How can a small protein grip a helical surface where oily side chains lie among acids and bases? Covering the oily groups is favorable, but any charge buried with them gives up water and needs a partner. Here that surface belongs to a TetR family transcriptional regulator from Rhodococcus pyridinivorans, possibly just one domain of it.

Target sequence: MCRAAELTERYFYESFTDRDTFVREVYDHVADRARDALTEAVLSAPTLGRAEAAVRAFVELMVDDPAKGRVLLLAPLREPTISRRGIELAPAFVALVRDQLPPGGDEGQRHMVAVGAVGALTSLFMRYLEGDLAVSRDTLVRHCVALVEDAGRAACLQGDQGGDPSGRG

Starting minibinder, 86 residues: DEEMEELEREIRNFGGEGDEELLQDIVEKWRKDKKFQERFVKLVRRLLKEKFSPRLRYFVKKAAIRADEMNDEDLFMALFEAGASA

Predicted starting complex, target first:
């Protein structure tokens, strides 16, 4: 009985690749630290500026530490063992951004704005890290901030009485 | 070379007394000594090729985590890539 249990445990390690466990656990650590750093940056900002602070902190995490950015953004694309973890972490970042958007409007609209903003930032950062964007770092930062601020304004206007979708555009 | 042989012995016995001191020593030597950098990566990659060992991958994981916590980007990526390459 005990020998069978020990052999089963050893076979588990050999059949469940130690590599996959390594990749997943290192990813989780990096992702947790990134979430903590983003949260700290947002909570340190004035309440009315928290959406911009979230965006700037997100940019700083992905650009100022390219190794961390590559792990957070690119590893899930190549590593099946953490693709689900990337999906689970995106909701946390979305919620953080969403909670910093201006109050008012429909909760569903605010959620869509946050999802879109995180998705847009993610795509831009992946392209930048891979060298597909021929822009300066400052240009990337300014564009990302403007993108989120514009989206936040649109969500607020629509929530307040559903602005005319044909004319706001 | 005797330094790397002692380090190899410590890595093979990782998972006990002195673990945190070893990790701290590695990060500090990494920052100070470019010859150590090349030799350490070579050592880790060689050990990973020999056989899967839970103890070795546990060491590489803990070292990568410590490098990330200390914001040592180059060491972190070296360890992450070595551990992920299987």
């Amino acid at each position: 009985m005990c020998r069978a249990a020990e052999l089963t445990e050893r076979y588990f390690y050999e059949s469940f690749t130690d590599r996959d466990t390594f990749v997943r656990e290192v990813y989780d650590h990096v992702a947790d630290r990134a979430r903590d750093a983003l949260t700290e940056a947002v909570l340190s900002a004035p309440t009315l500026g928290r959406a911009e602070a979230a965006v700037r902190a997100f940019v700083e995490l992905m650009v100022d530490d390219p190794a961390k950015g590559r792990v957070l953004l690119l590893a899930p694309l190549r590593e099946p063992t953490i693709s689900r973890r990337g999906i689970e972490l995106a909701p946390a970042f979305v919620a953080l951004v969403r909670d910093q958007l201006p109050p008012g409007g429909d909760e569903g609209q605010r959620h869509m704005v946050a999802v879109g903003a995180v998705g847009a930032l993610t795509s831009l950062f992946m392209r930048y890290l891979e060298g597909d964007l021929a822009v300066s770092r400052d240009t990337l930062v300014r564009h990302c901030v403007a993108l989120v601020e514009d989206a936040g304004r649109a969500a607020c206007l629509q929530g307040d009485q559903g602005g005319d979708p044909s004319g706001r555009g | 070379d005797e330094e790397m042989e002692e380090l190899e012995r410590e890595i093979r016995n990782f998972g006990g007394e002195g673990d945190e001191e070893l990790l701290q020593d590695i990060v500090e030597k990494w920052r100070k000594d470019k010859k150590f950098q090349e030799r350490f990566v070579k050592l880790v990659r060689r050990l990973l090729k020999e056989k899967f060992s839970p103890r070795l991958r546990y060491f590489v994981k803990k070292a990568a985590i410590r490098a990330d916590e200390m914001n040592d980007e180059d060491l972190f990526m070296a360890l992450f890539e070595a551990g992920a390459s299987a």

All structures and binding effects here come from computation, not measurement. Each variant makes its swaps in the template, the best binder so far.

What does p.Asn71Gly/p.Glu73Thr/p.Met77Leu do to the starting binder? Predicted affinity stays about level. In binder helix 5, Thr73 replaces an acid close to target Asp65 and hydrogen-bonds to it. However, Gly71 gives up a hydrogen bond to target Arg33, and Leu77 keeps target Ala67 but loses Val71. Gains and losses may cancel, and the template stands.

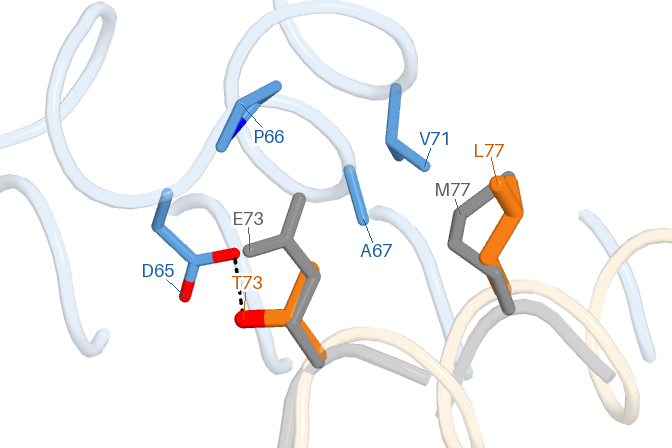
Swaps p.Glu73Thr/p.Met77Leu near target Asp65, Ala67 and Val71, with old side chains gray, new ones orange and target residues blue. Each close-up shows one of several predicted models, with close polar atoms joined by dashes; a bond that most other predictions lack is treated as absent in the text.

How does p.Asp68Glu/p.Glu69Asp/p.Phe80Asp fare? Predicted affinity decreases sharply, and no reliable binding arrangement emerges. In the template, binder Phe80 rests on target Phe22, Val23, Val26 and Val71, where an acid would probably be costly to bury. Binder Asp68 hydrogen-bonds to target His29 and pairs with Arg33 and Lys68, so lengthening it could also hurt.

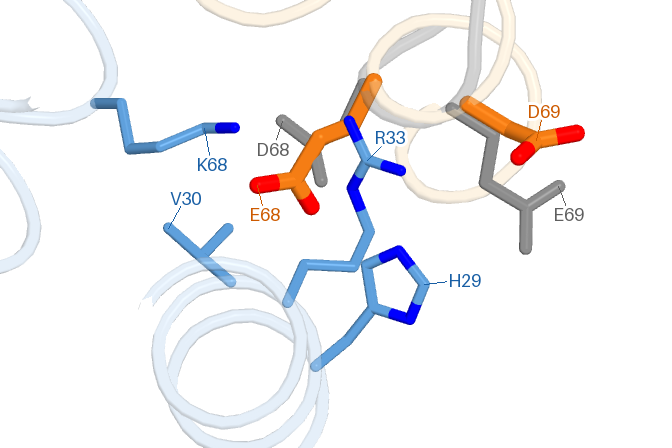
Swaps p.Asp68Glu/p.Glu69Asp laid onto the template's pose, near target His29, Arg33 and Lys68.

What comes of p.Ser53Thr/p.Arg57Ser/p.Ala84Val? Predicted affinity increases, and this becomes the template. In binder helix 4, Arg57 lay against target Asp18 and Arg19; the smaller Ser57 hydrogen-bonds to Asp18's backbone. Binder Val84 keeps a backbone hydrogen bond to target Arg19 and adds packing against Glu79, while Thr53 only grazes target Asp18. Binder Phe52 now settles on target Asp18, Arg19 and Phe22, perhaps using room the arginine vacated, though no swap can be credited alone.

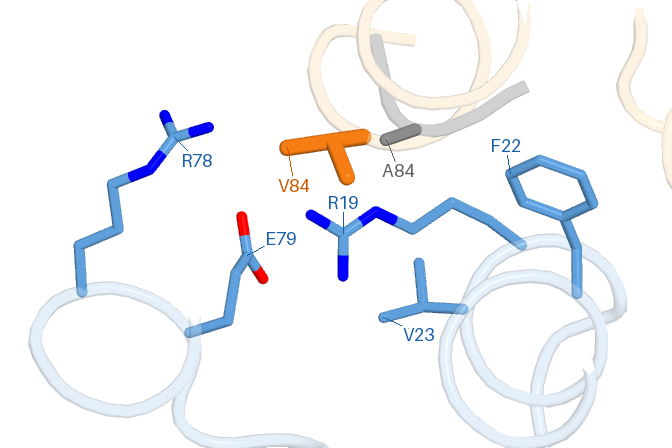
Swap p.Ala84Val near target Arg19, Phe22 and Glu79.

What happens with p.Ser57Ala/p.Val60Ala/p.Leu79Arg? There is a large decrease in predicted affinity, with no dependable pose. Binder Ala57 lacks the hydroxyl that could bond to target Asp18, Ala60 offers target Phe22 less surface than valine did, and Arg79 puts a charge where leucine brushed that ring. Any of these could contribute.

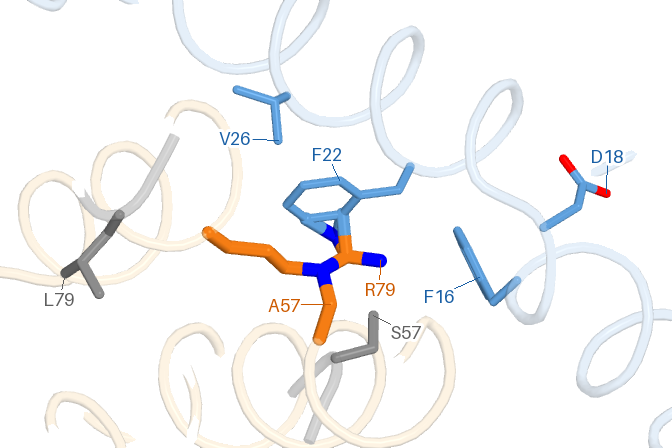
Swaps p.Ser57Ala/p.Leu79Arg near target Asp18 and Phe22.

And p.Ser57Asn/p.Glu69Arg/p.Met77Arg? Predicted affinity decreases steeply. Binder Asn57 still touches target Asp18 but loses the backbone hydrogen bond. The new arginines keep their predecessors' contacts, Arg69 with target His29 and Arg77 with target Ala67, yet add positive charge toward a surface bearing Arg33 and Arg70, which may be unfavorable. Binder Glu81 also loses its salt bridge to target Arg78.

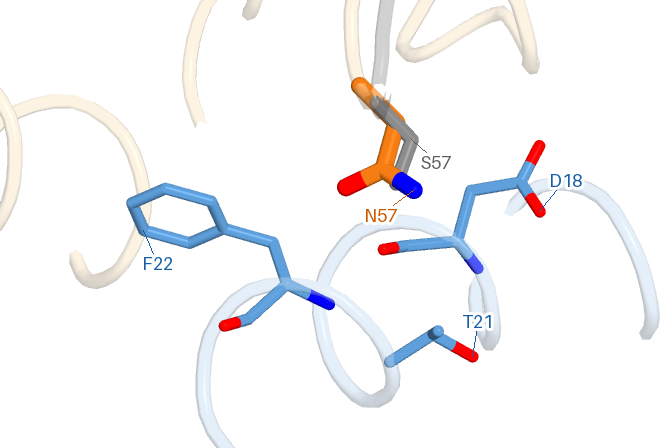
Swap p.Ser57Asn near target Asp18, Thr21 and Phe22.

What is the effect of p.Phe80Trp? This single swap increases predicted affinity and is carried forward. Binder Trp80 covers target Phe22, Val23, Val26 and Val71 as phenylalanine did, though no longer Ala75, and its broader ring probably fills this hydrophobic patch more fully. Nearby, binder Phe76 gains contact with target Lys68. The bridge from binder Glu81 to target Arg78 disappears here too, so it seems dispensable.

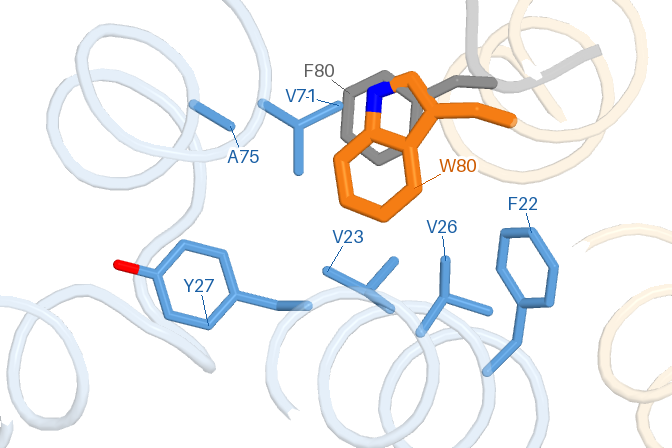
Swap p.Phe80Trp among target Phe22, Val23, Val26 and Val71.

Does p.Val60Met matter? Predicted affinity hardly moves, and the template keeps valine. Both side chains lie against target Phe22 from binder helix 4, suggesting that either hydrophobic shape serves.

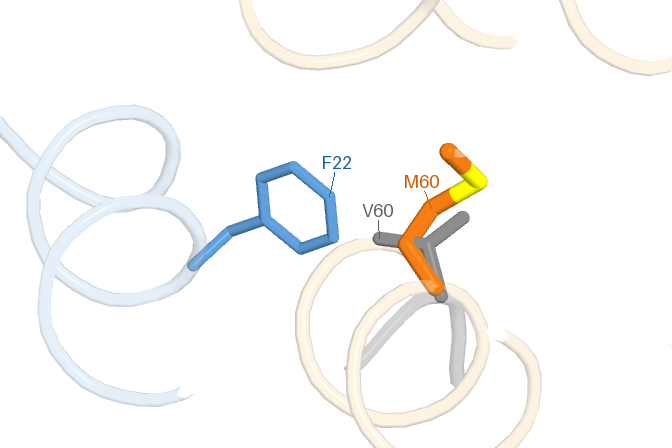
Swap p.Val60Met beside target Phe22.

What about p.Glu73Pro? Again predicted affinity is essentially unchanged, so Glu73 stays. Proline removes the binder's negative charge beside target Asp65, but only skims Asp65 and Ala67. Either the repulsion is mild or the reduced packing offsets its relief.

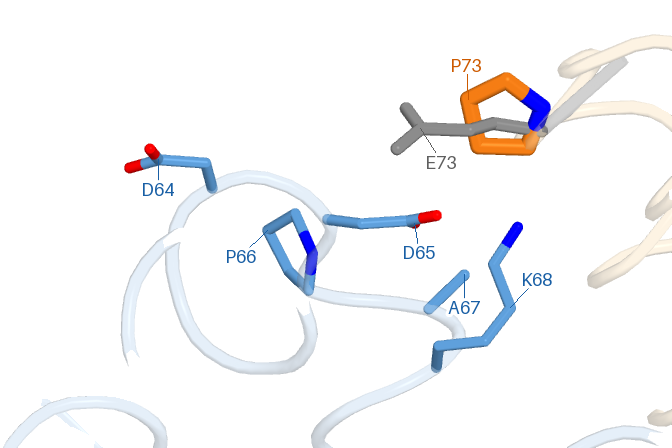
Swap p.Glu73Pro near target Asp65, Pro66 and Ala67.

Where does p.Lys61Gly/p.Ala64Val/p.Phe76Tyr lead? To a large decrease in predicted affinity. Binder Lys61 lay along target Glu25 and Val26, forming a salt bridge with the acid; glycine makes only glancing contact and may loosen the helix. Binder Val64 reaches target Phe22 as well as Val26, while Tyr76 trades target Val26 and Lys68 for Ala67. Binder Asp68 and Glu69 stop packing against target His29, so the added bulk may disturb how the helices sit.

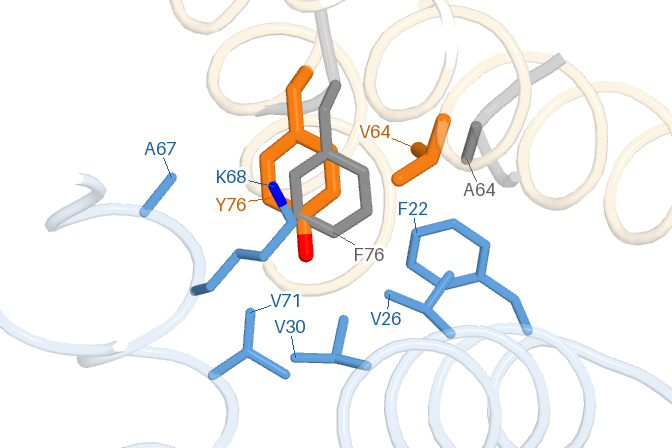
Swaps p.Ala64Val/p.Phe76Tyr near target Phe22, Val26, Val30 and Val71.

How does p.Lys61Arg compare? Predicted affinity holds steady, and lysine is retained. Binder Arg61 spreads over target Thr21, Phe22, Glu25 and Val26 but forms no salt bridge. Broader packing may make up for the lost ion pair.

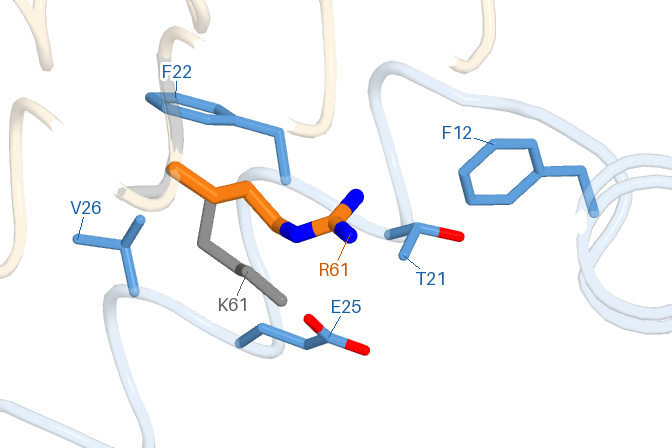
Swap p.Lys61Arg near target Thr21, Phe22, Glu25 and Val26, with the template laid onto the new pose.

What follows from p.Phe14Tyr/p.Val60Met/p.Met77Glu? Predicted affinity increases, and all three swaps enter the template. Binder Glu77 preserves methionine's contact with target Ala67 and adds a salt bridge to Arg70. That is the likeliest explanation, since Met60, still on target Phe22, was neutral alone, and loop position 14 makes no lasting contact before or after. Still, Glu77 is not tested by itself.

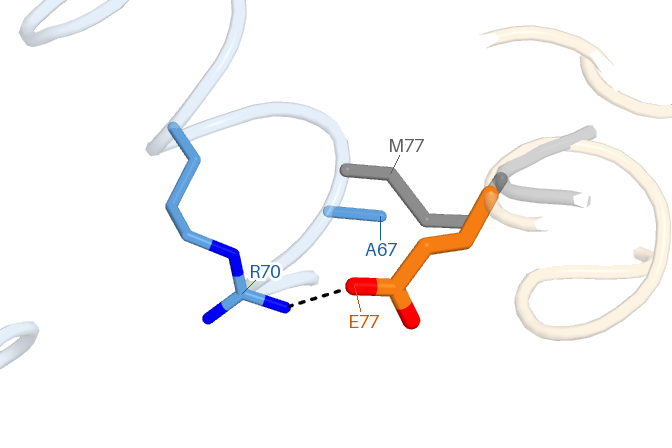
Swap p.Met77Glu beside target Ala67 and Arg70.

What does p.Lys51His/p.Lys61Asp/p.Leu79Asn bring? A marked decrease in predicted affinity, and the complex cannot be modelled with confidence. Binder Asp61 would put an acid where lysine paired with target Glu25, a plausible repulsion. Binder Asn79 replaces a leucine at the edge of target Phe22 with a polar group, while Lys51 had no stable target contact to lose.

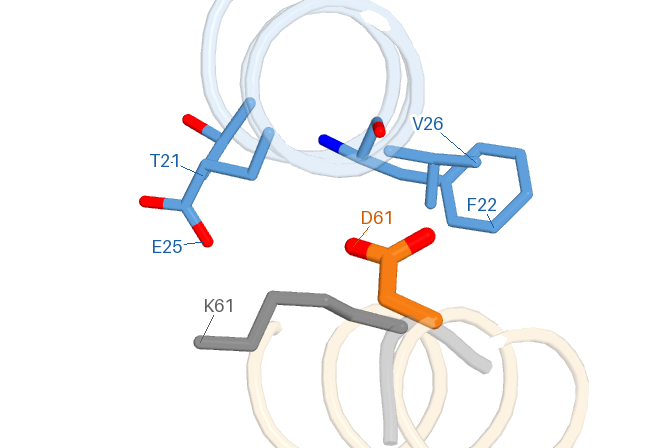
Swap p.Lys61Asp laid onto the template's pose, near target Phe22, Glu25 and Val26.

How does the binder respond to p.Met60Lys? Predicted affinity decreases greatly. Methionine lay against target Phe22, whereas lysine finds no lasting partner and the binder shifts. Binder Phe52 loses target Arg19 and Phe22, and binder Pro54 leaves target Asp18. Since valine and methionine both suit this position, the charge is the probable cause.

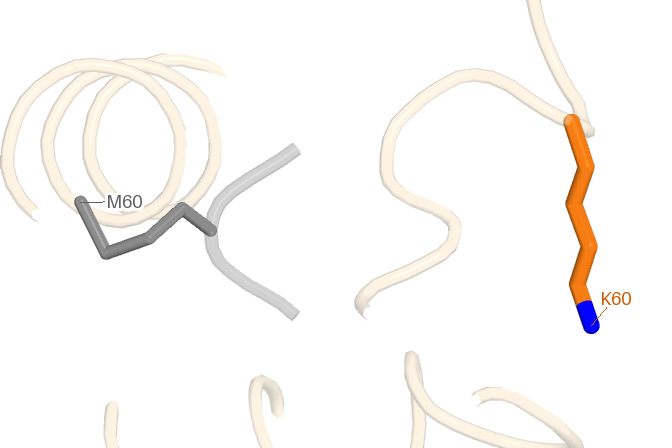
Swap p.Met60Lys, with the template laid onto the new pose.

What does p.Asn71His change? Predicted affinity remains much the same, and the swap is not kept. In this binder loop, histidine only brushes target Arg33, as asparagine does in the template.

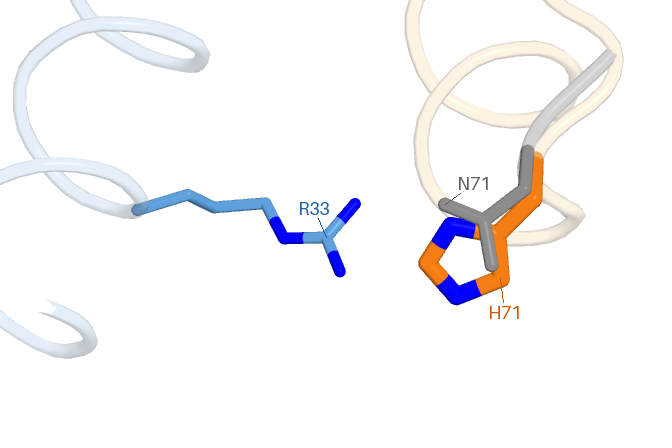
Swap p.Asn71His beside target Arg33.

And p.Asn71Arg? There is no clear shift in predicted affinity, so the template stays. Binder Arg71 brings a positive charge near target Arg33, but a flexible side chain at the rim can presumably keep it in water.

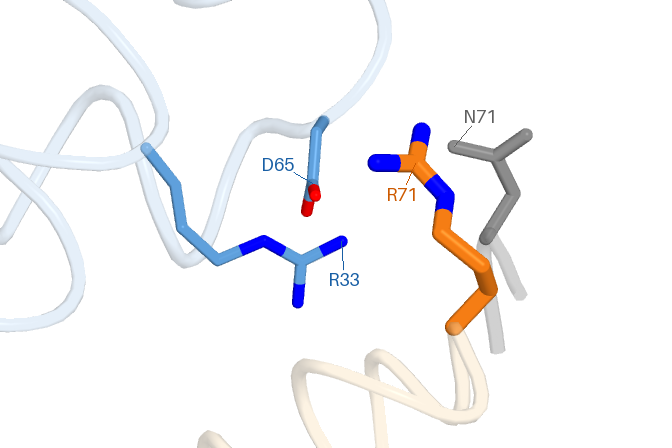
Swap p.Asn71Arg near target Arg33 and Asp65.

The best design overall carries p.Phe14Tyr/p.Ser53Thr/p.Arg57Ser/p.Val60Met/p.Met77Glu/p.Phe80Trp/p.Ala84Val. Its predicted affinity is far above that of the starting binder, and its interface is modelled confidently.

Final sequence: DEEMEELEREIRNYGGEGDEELLQDIVEKWRKDKKFQERFVKLVRRLLKEKFTPRLSYFMKKAAIRADEMNDEDLFEALWEAGVSA

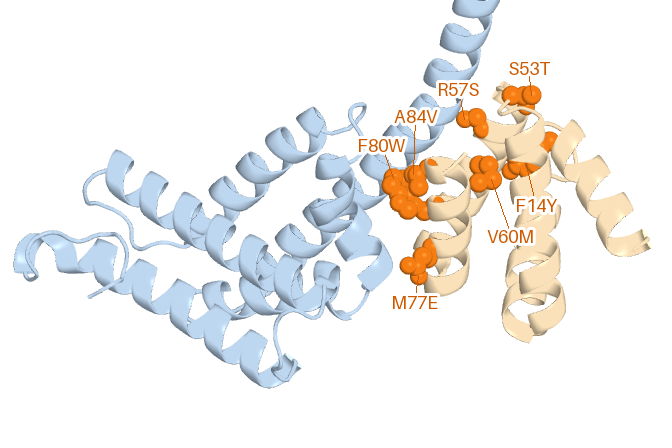
The final complex, with the target pale blue, the binder pale orange and side chains that differ from the start as orange spheres.

So what does this target want from a binder? The predictions favor a hydrophobic center: tryptophan at binder position 80 and phenylalanine at 76 over the target's valines, with Phe52 and valine or methionine at 60 against target Phe22. Around it, the favored design places a small hydroxyl at binder 57 for target Asp18's backbone, a long basic side chain at 61 beside target Glu25, Asp68 against target His29, Arg33 and Lys68, and Glu77 toward target Arg70. Binder positions 71 and 73 appear tolerant.

The clearest thing to avoid is lysine at binder 60. On weaker evidence from combined swaps, the predictions also disfavor an acid at 80, glycine or an acid at 61, alanine or asparagine at 57, arginine at 69 or 77, polar residues at 79 and extra bulk at 64 and 76.